# Shaping a minibinder around a target tryptophan

A tryptophan on a surface loop offers a binder the broadest ring system of any side chain. One sits at this site on a carbohydrate binding module xylan-binding domain-containing protein from Hyphomicrobiales, the target of a helical, 63-residue minibinder. All structures and binding effects here are computed, and would need confirming by experiment.

Target sequence, possibly a single domain: MKTFLSIAATAAFAAIQLSGATADTAGTRVTVQIAGEAYEGQPEFEVRFGGQVIGRGELTAGIDTVSEGRLFFSPDPDKYLETFEFMVSDKDFQRNAALTVHLMNDRFKEEAWGRDRNIFIRSITVNGKKVFSRNLQLETDAKPEKVDYQAGLLPVYRQNQRAVAQPPAGGWPSPDGRTSRLTVQPHIPAAGG

Starting binder: MTKEEEYLEVIIETLEFMIKNGLEEEIPFYLKYVKANPKDPEKLKQGFKDFKNEFKSRKRRRK

Structure prediction before any mutation:
Amino acid sequence: MKTFLSIAATAAFAAIQLSGATADTAGTRVTVQIAGEAYEGQPEFEVRFGGQVIGRGELTAGIDTVSEGRLFFSPDPDKYLETFEFMVSDKDFQRNAALTVHLMNDRFKEEAWGRDRNIFIRSITVNGKKVFSRNLQLETDAKPEKVDYQAGLLPVYRQNQRAVAQPPAGGWPSPDGRTSRLTVQPHIPAAGG
Amino acid sequence: MTKEEEYLEVIIETLEFMIKNGLEEEIPFYLKYVKANPKDPEKLKQGFKDFKNEFKSRKRRRK
């Protein structure tokens, strides 16, 4: 299953291109650049758009905290970055809502430090508007948290924490890049291309 | 203090912190990190800062 997540992300992108003009094929593209720390399995995450679940992912190559150590002591932390893409239907697009990413399956060794499942966010992108880690917020139980970056990434350690990408001024861009008005058409049919 | 002295000092300080806190299992991973960052005290200082911040925040990781 681990390699299938990377294949599934590619397949989701390819399936959207192949499926044509369904509502899901002409929607908003959300991209998450993310690294993981693994312990007894890989971390899994959920992405929400204004509270609506738009997708889930499982890291396939997160650093194994038992055999490889912590991400912040990796000689090359960027080698653990993975990219996930989610297509969001027009009905689920929310111009002025935040994107959130949170850990689904936290696990840690009680008697040891540093043997954990964790996720680390490099960026969240909505229709080409990228929010880098330094511009993401961290919340615990809907309260802002202090951010202590590791290897230039935003750590999310617990299931009650989430990384938050706030929309830019004027809101997220529409699927065709227009941000100043509602799209006259809900989407440009992908089946036409 | 010279760059070389700074470099050695941060390595020693990091190892002492690990030993004092019972984190000897991290030493092999730390040494790989040191080898990947030869004569770069600023990179090693950042790694130590990240390590200390994570260790200090452990009690807030639990629900």
């Amino acid at each position: 299953m681990k390699t299938f997540l990377s294949i599934a992300a590619t397949a989701a992108f390819a399936a959207i291109q192949l499926s044509g003009a369904t509502a899901d094929t002409a929607g908003t593209r959300v991209t998450v650049q993310i690294a993981g720390e693994a312990y007894e399995g890989q971390p899994e995450f959920e992405v929400r758009f204004g509270g609506q679940v738009i997708g889930r992912g499982e890291l396939t190559a997160g650093i194994d905290t038992v055999s490889e150590g912590r991400l912040f002591f990796s000689p090359d932390p960027d080698k653990y970055l993975e990219t996930f893409e989610f297509m969001v239907s027009d009905k689920d697009f929310q111009r002025n809502a935040a994107l959130t990413v949170h850990l689904m399956n936290d696990r840690f060794k009680e008697e040891a430090w540093g043997r954990d499942r964790n996720i680390f966010i490099r960026s969240i992108t909505v229709n080409g508007k990228k929010v880098f880690s330094r511009n993401l917020q961290l919340e615990t139980d809907a309260k802002p948290e202090k951010v202590d970056y590791q290897a230039g990434l935003l750590p999310v350690y617990r299931q009650n924490q989430r990384a938050v990408a706030q929309p830019p001024a004027g809101g997220w861009p529409s699927p065709d890049g227009r941000t100043s008005r509602l799209t006259v058409q809900p989407h440009i049919p992908a089946a036409g291309g | 203090m010279t760059k070389e002295e700074e470099y050695l000092e941060v390595i020693i300080e990091t190892l002492e912190f690990m030993i004092k806190n019972g984190l000897e299992e991290e030493i092999p991973f730390y040494l790989k990190y040191v080898k990947a960052n030869p004569k770069d005290p600023e990179k090693l200082k950042q790694g130590f800062k990240d390590f200390k911040n994570e260790f200090k925040s452990r009690k807030r990781r639990r629900k």

Residues numbered up to 63 are the binder's; every target residue discussed, including that tryptophan, Trp113, has a higher number. Each trial mutates the running best, initially the starting binder.

## Trial 1: phenylalanine 55 to histidine

Phe55, in helix 3, rests against the target's Trp113. There is reason to expect that histidine here makes binding weaker, so the mutation is dropped. His55 still meets Trp113, while Glu54 shifts a hydrogen bond from Tyr157 to Trp113. A smaller, more polar ring may cover the tryptophan less well in these surroundings.

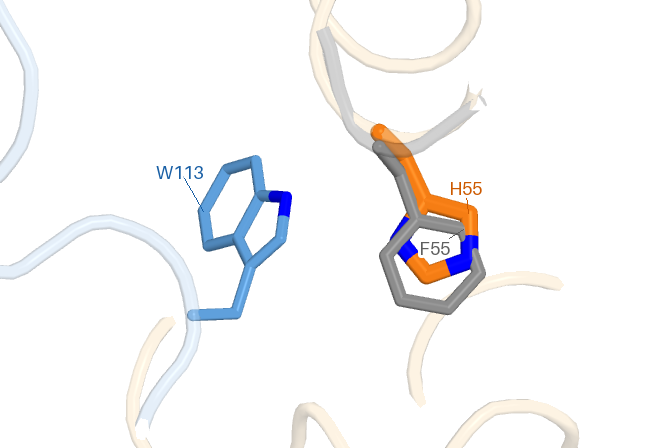
Phenylalanine 55 to histidine beside Trp113, with the old side chain gray, the new one orange and the target blue. Here and below, any dashes link polar atoms that lie close in one sampled model; only those that persist from model to model count as bonds in the text.

## Trial 2: tyrosine 33 to phenylalanine, arginine 58 to tyrosine

Tyr33, in helix 2, contacts the target's Phe73, and Arg58, in helix 3, lies along Trp113. Predicted binding after both mutations is better than that of the running best, and both carry forward. Phe33 retains Phe73, Tyr58 meets Trp113 and hydrogen-bonds to the Ala112 backbone, and Asn53 gains contact with Asp148. Tyrosine's ring and hydroxyl plausibly suit this loop, but neither mutation can be credited separately.

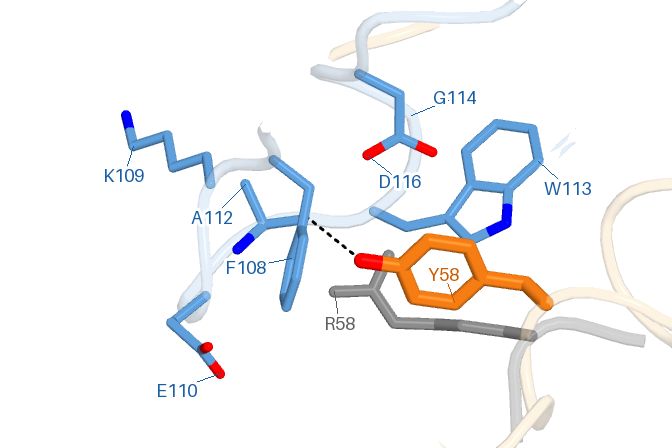
Arginine 58 to tyrosine near Ala112, Trp113 and Gly114.

## Trial 3: phenylalanine 51 to leucine

Phe51, in helix 3, touches the target's aromatic cluster of Phe72, Phe73 and Trp113. Grafting leucine onto the running best improves its predicted grip, and the mutation is kept. Leu51 reaches the same rings, although Met18 loses Phe73. A smaller hydrophobic side chain may fit among them more comfortably.

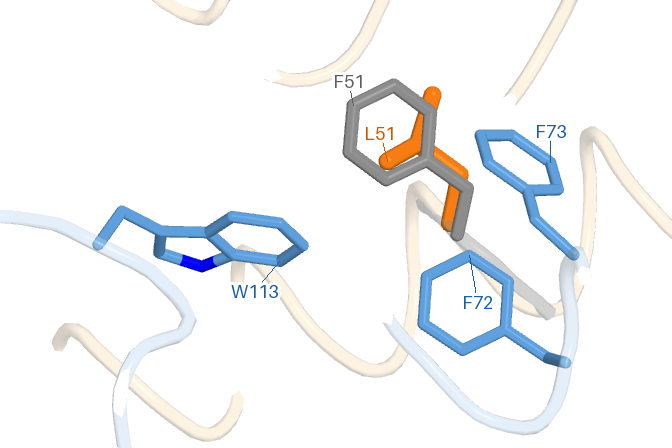
Phenylalanine 51 to leucine among Phe72, Phe73 and Trp113.

## Trial 4: leucine 51 to tyrosine

Leu51 now occupies that cluster. Tyrosine here is worth a look, because it severely impairs predicted binding; leucine stays. Tyr51 keeps Phe73 and Trp113 but loses Phe72, while Met18 regains Phe73. The order of leucine, phenylalanine, then tyrosine suggests limited room and a poor setting for a hydroxyl.

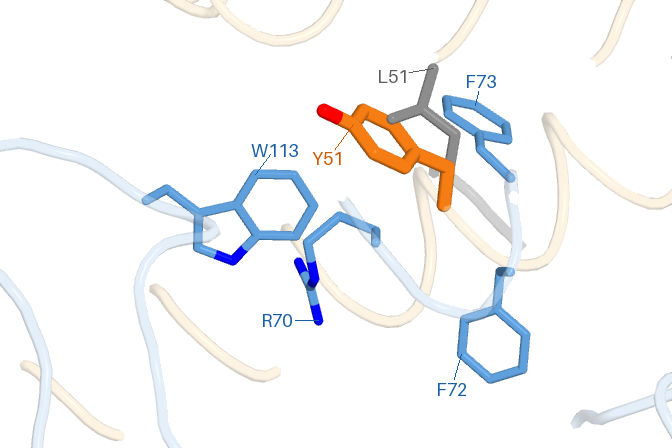
Leucine 51 to tyrosine near Phe72, Phe73 and Trp113.

## Trial 5: glutamate 26 to isoleucine, phenylalanine 33 to tyrosine

Glu26, in helix 2, touches Trp113 and forms a salt bridge with Arg115; Phe33 contacts Phe73. There is reason to expect that this pair makes binding far weaker, and it is discarded. Both ring contacts survive, but isoleucine cannot form the salt bridge. That loss is a plausible cause, though the restored Tyr33 may contribute.

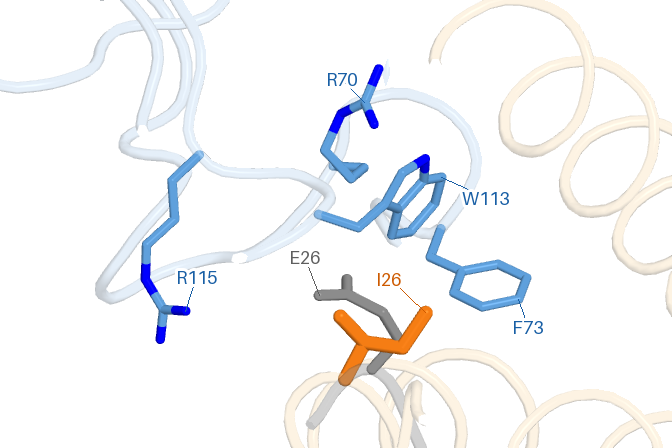
Glutamate 26 to isoleucine near Trp113 and Arg115.

## Trial 6: arginine 62 to leucine

Arg62, at the end of helix 3, currently hydrogen-bonds to the Glu110 backbone. Predicted binding with leucine is on par with that of the running best, which keeps arginine. Leu62 leans against Glu110, and Tyr58 adds contact with Ala112, perhaps offsetting the lost bond.

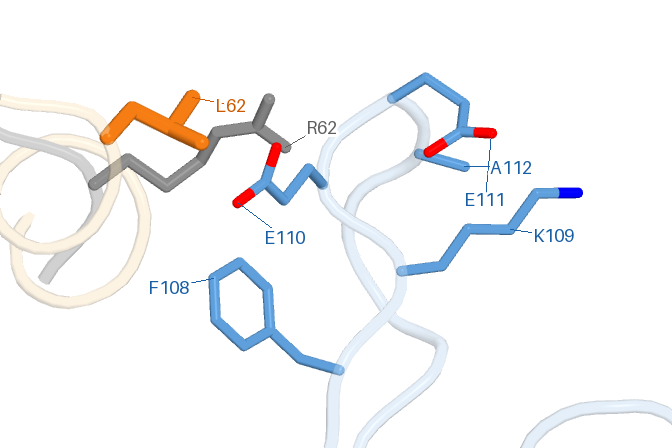
Arginine 62 to leucine near Phe108, Glu110 and Ala112.

## Trial 7: phenylalanine 55 to histidine

Phe55 still rests against Trp113, now in a binder carrying Phe33, Leu51 and Tyr58. Grafting histidine onto this running best improves its predicted grip, and His55 is kept. It only grazes Trp113, while Arg62 gains a salt bridge with Asp116 and Arg61 approaches the like-charged Arg70. Perhaps Tyr58 now covers the tryptophan, leaving Phe55 dispensable. The reversal from trial 1 shows how a mutation's effect can depend on its neighbors.

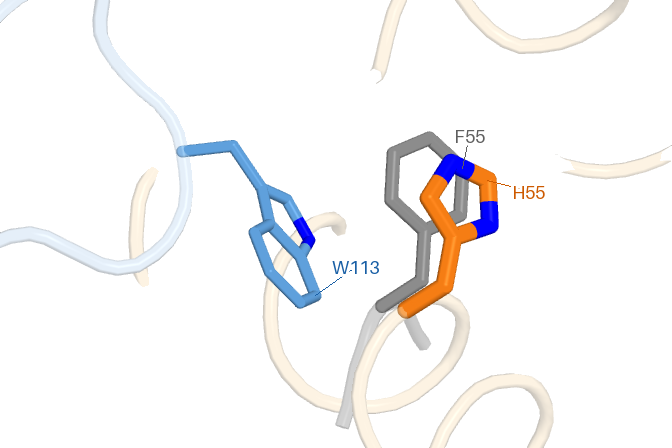
Phenylalanine 55 to histidine beside Trp113.

## Trial 8: tyrosine 30 to phenylalanine, glutamate 54 to serine

Tyr30, in helix 2, contacts Phe73. Glu54, in helix 3, touches Phe72 and Trp113, forms a salt bridge with Arg70 and hydrogen-bonds to Tyr157. The pair is worth a look, because it scarcely moves predicted binding; neither mutation is adopted. Phe30 retains Phe73, while Ser54 touches Phe72 and hydrogen-bonds to Arg70. Arg61 no longer crowds Arg70, which may compensate for the missing salt bridge.

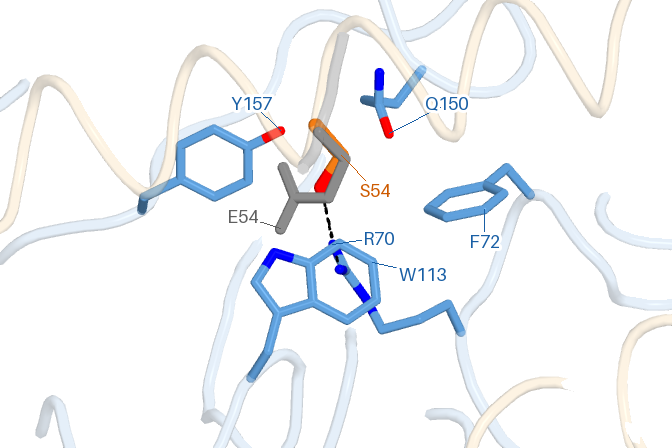
Glutamate 54 to serine near Arg70, Phe72 and Tyr157.

## Trial 9: phenylalanine 29 to histidine, serine 57 to glutamine

Phe29, in helix 2, covers the target's Ser67, Glu68 and Gly69; Ser57, in helix 3, brushes Tyr157. There is reason to expect that these mutations make binding much weaker, so both are dropped. His29 hydrogen-bonds to the Glu68 backbone but loses Ser67, and Gln57 only skims Glu145 and Asp148. The Arg62 bridge to Asp116 also disappears. Either mutation could be responsible.

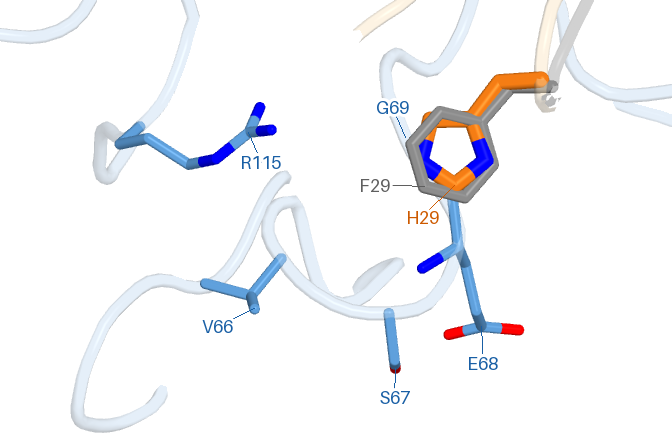
Phenylalanine 29 to histidine beside Ser67, Glu68 and Gly69.

## Trial 10: leucine 23 to asparagine

Leu23, in helix 2, lies against Trp113. Predicted binding with asparagine is far worse than that of the running best, so leucine remains. Asn23 still touches the tryptophan, but Glu26 loses both Trp113 and its Arg115 salt bridge, and Tyr58 loses its Ala112 bond. A polar amide probably makes a poor partner for the ring and unsettles nearby contacts.

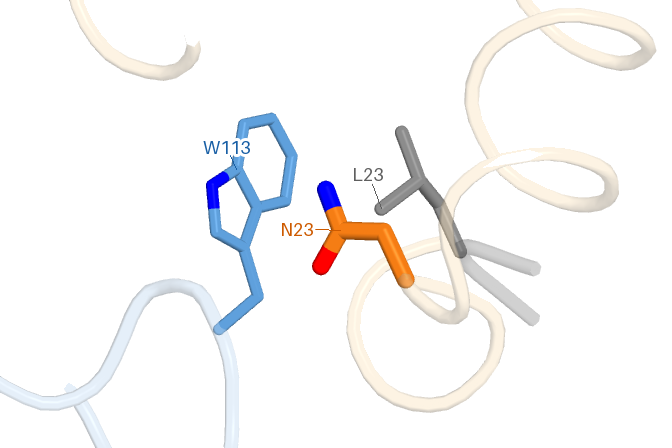
Leucine 23 to asparagine beside Trp113.

## Trial 11: phenylalanine 29 to histidine

Phe29, which spans Ser67 to Gly69, now changes alone. Grafting histidine onto the running best loosens its predicted grip, and it is set aside. His29 again trades Ser67 for a bond to the Glu68 backbone, while Tyr58 loses its Ala112 bond. Broad nonpolar coverage seems more valuable here than a hydrogen bond. The steeper fall in trial 9 suggests that Gln57 adds a cost there.

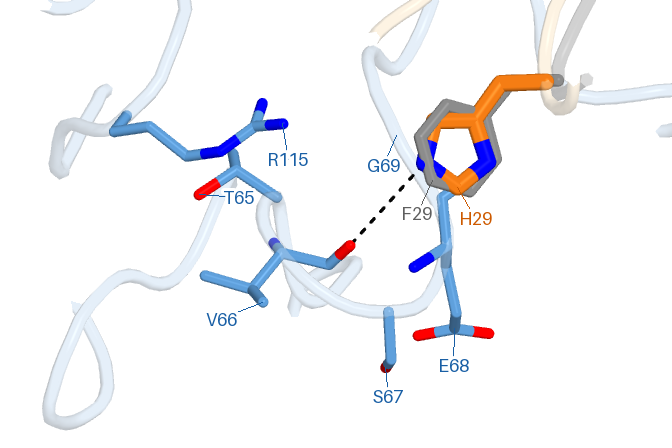
Phenylalanine 29 to histidine near Ser67, Glu68 and Gly69.

## Trial 12: glutamate 54 to alanine

Glu54 engages Arg70, Phe72, Trp113 and Tyr157. Alanine is worth a look, because it leaves predicted binding about the same; glutamate stays. Ala54 retains only Phe72 and Trp113, but Ser57 settles against Tyr157, and Arg61 leaves Arg70 and pairs with Asp106. As with serine, neighbors seem to compensate, so a well-connected residue need not be essential.

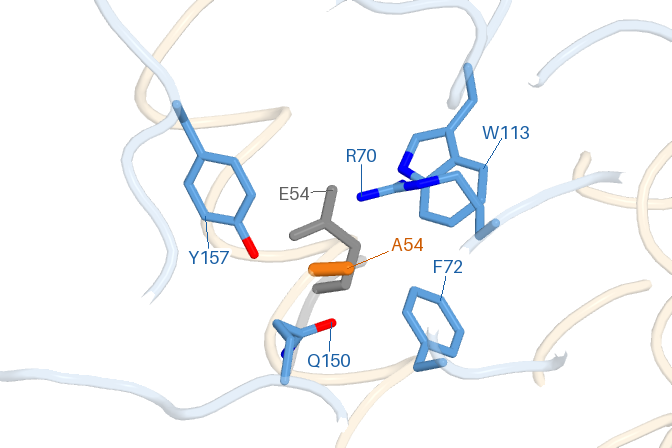
Glutamate 54 to alanine near Arg70, Phe72, Trp113 and Tyr157.

## Trial 13: glutamate 26 to methionine, phenylalanine 33 to methionine

Glu26 touches Trp113 and pairs with Arg115, while Phe33 meets Phe73. There is reason to expect that the methionines make binding far weaker, and neither is kept. Met26 reaches Arg70, Phe73 and Trp113, and Met33 retains Phe73, but the salt bridge and Tyr58's Ala112 bond vanish. As in trial 5, losing the charge may matter, although position 33 again changes too.

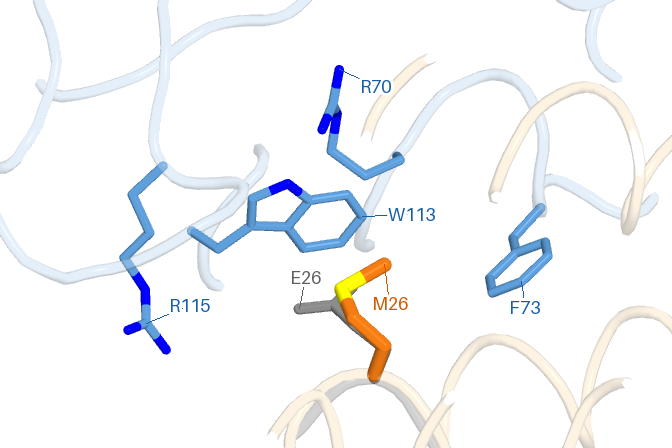
Glutamate 26 to methionine near Arg70, Phe73, Trp113 and Arg115.

## Trial 14: phenylalanine 29 to threonine, arginine 62 to isoleucine

Phe29 covers Ser67 to Gly69, and Arg62 now touches Phe108 and forms salt bridges with Asp106 and Asp116. Predicted binding after both mutations is far worse than that of the running best, which stands. Thr29 makes only glancing contacts, and Ile62 abandons the aspartates for Glu110. Lost coverage and lost charge pairing could each contribute.

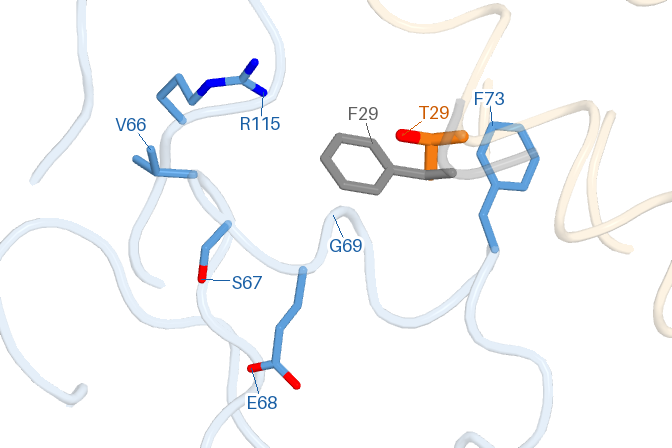
Phenylalanine 29 to threonine near Ser67, Glu68, Gly69 and Phe73.

## Trial 15: phenylalanine 29 to histidine, glutamate 54 to serine

Phe29 lies over Ser67 to Gly69, and Glu54 links Arg70 and Tyr157. Grafting both mutations onto the running best loosens its predicted grip, so neither carries forward. His29 bonds to the Glu68 backbone, Ser54 to Arg70, and Arg60 gains a salt bridge with Glu145. The decline resembles that with His29 alone, suggesting that histidine bears the cost.

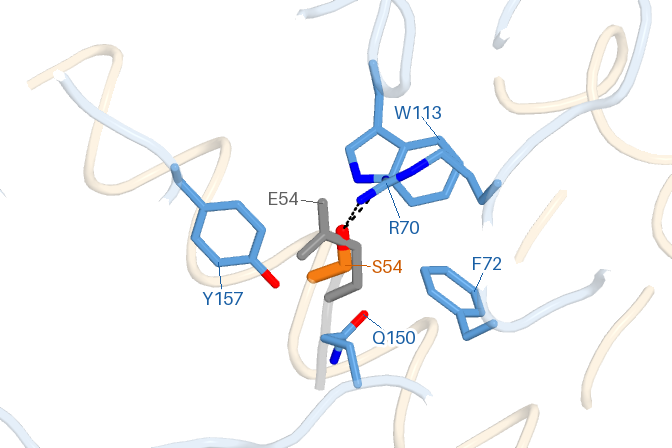
Glutamate 54 to serine beside Arg70, Phe72 and Trp113.

## Trial 16: arginine 62 to tyrosine

Arg62 touches Phe108 and pairs with Asp106 and Asp116. Tyrosine is worth a look, because it impairs predicted binding; arginine remains. Tyr62 keeps Phe108 but forfeits the salt bridges. These are absent from the binder that tolerates leucine in trial 6, so the charge probably matters once it reaches the aspartates.

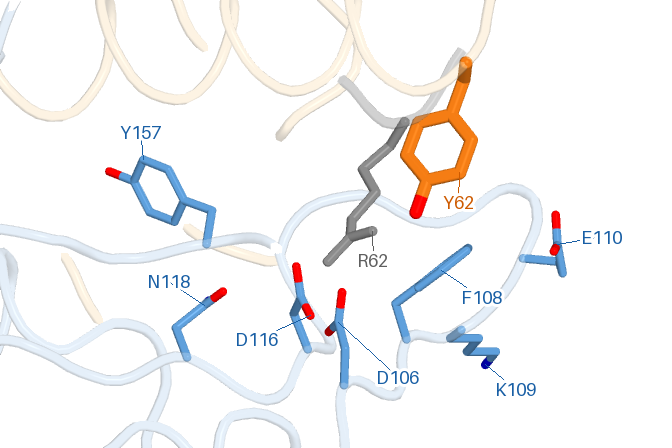
Arginine 62 to tyrosine near Asp106, Phe108 and Asp116.

## What this target wants from a binder

The overall best comes from trial 7 and carries Phe33, Leu51, His55 and Tyr58. It is predicted to bind far better than the starting binder, with a confidently modelled interface.

Final binder: MTKEEEYLEVIIETLEFMIKNGLEEEIPFYLKFVKANPKDPEKLKQGFKDLKNEHKSYKRRRK

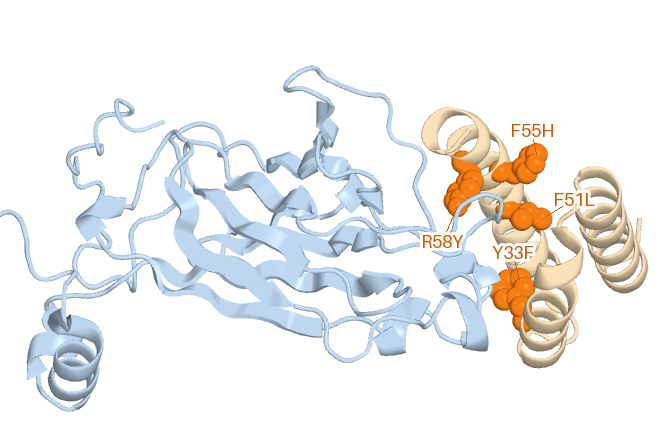
The final complex, with the target pale blue, the binder pale orange and side chains that differ from the start as orange spheres.

The predictions favor nonpolar cover for the target's aromatic cluster: Leu23 against Trp113, compact Leu51 among Phe72, Phe73 and Trp113, and aromatic rings at 30 and 33 facing Phe73. Tyr58, introduced together with Phe33, adds a ring and backbone hydrogen bonds at the tryptophan's loop. His55 is favored only in the binder that already has Phe33, Leu51 and Tyr58.

Around this core, the predictions favor Phe29 over Ser67 to Gly69, Arg62 beside Asp106 and Asp116, and, less certainly, Glu26 opposite Arg115. Position 54 tolerates small side chains. They argue against tyrosine at 51, asparagine at 23, smaller polar residues at 29, and giving up established salt bridges at 26 or 62 for uncharged contacts.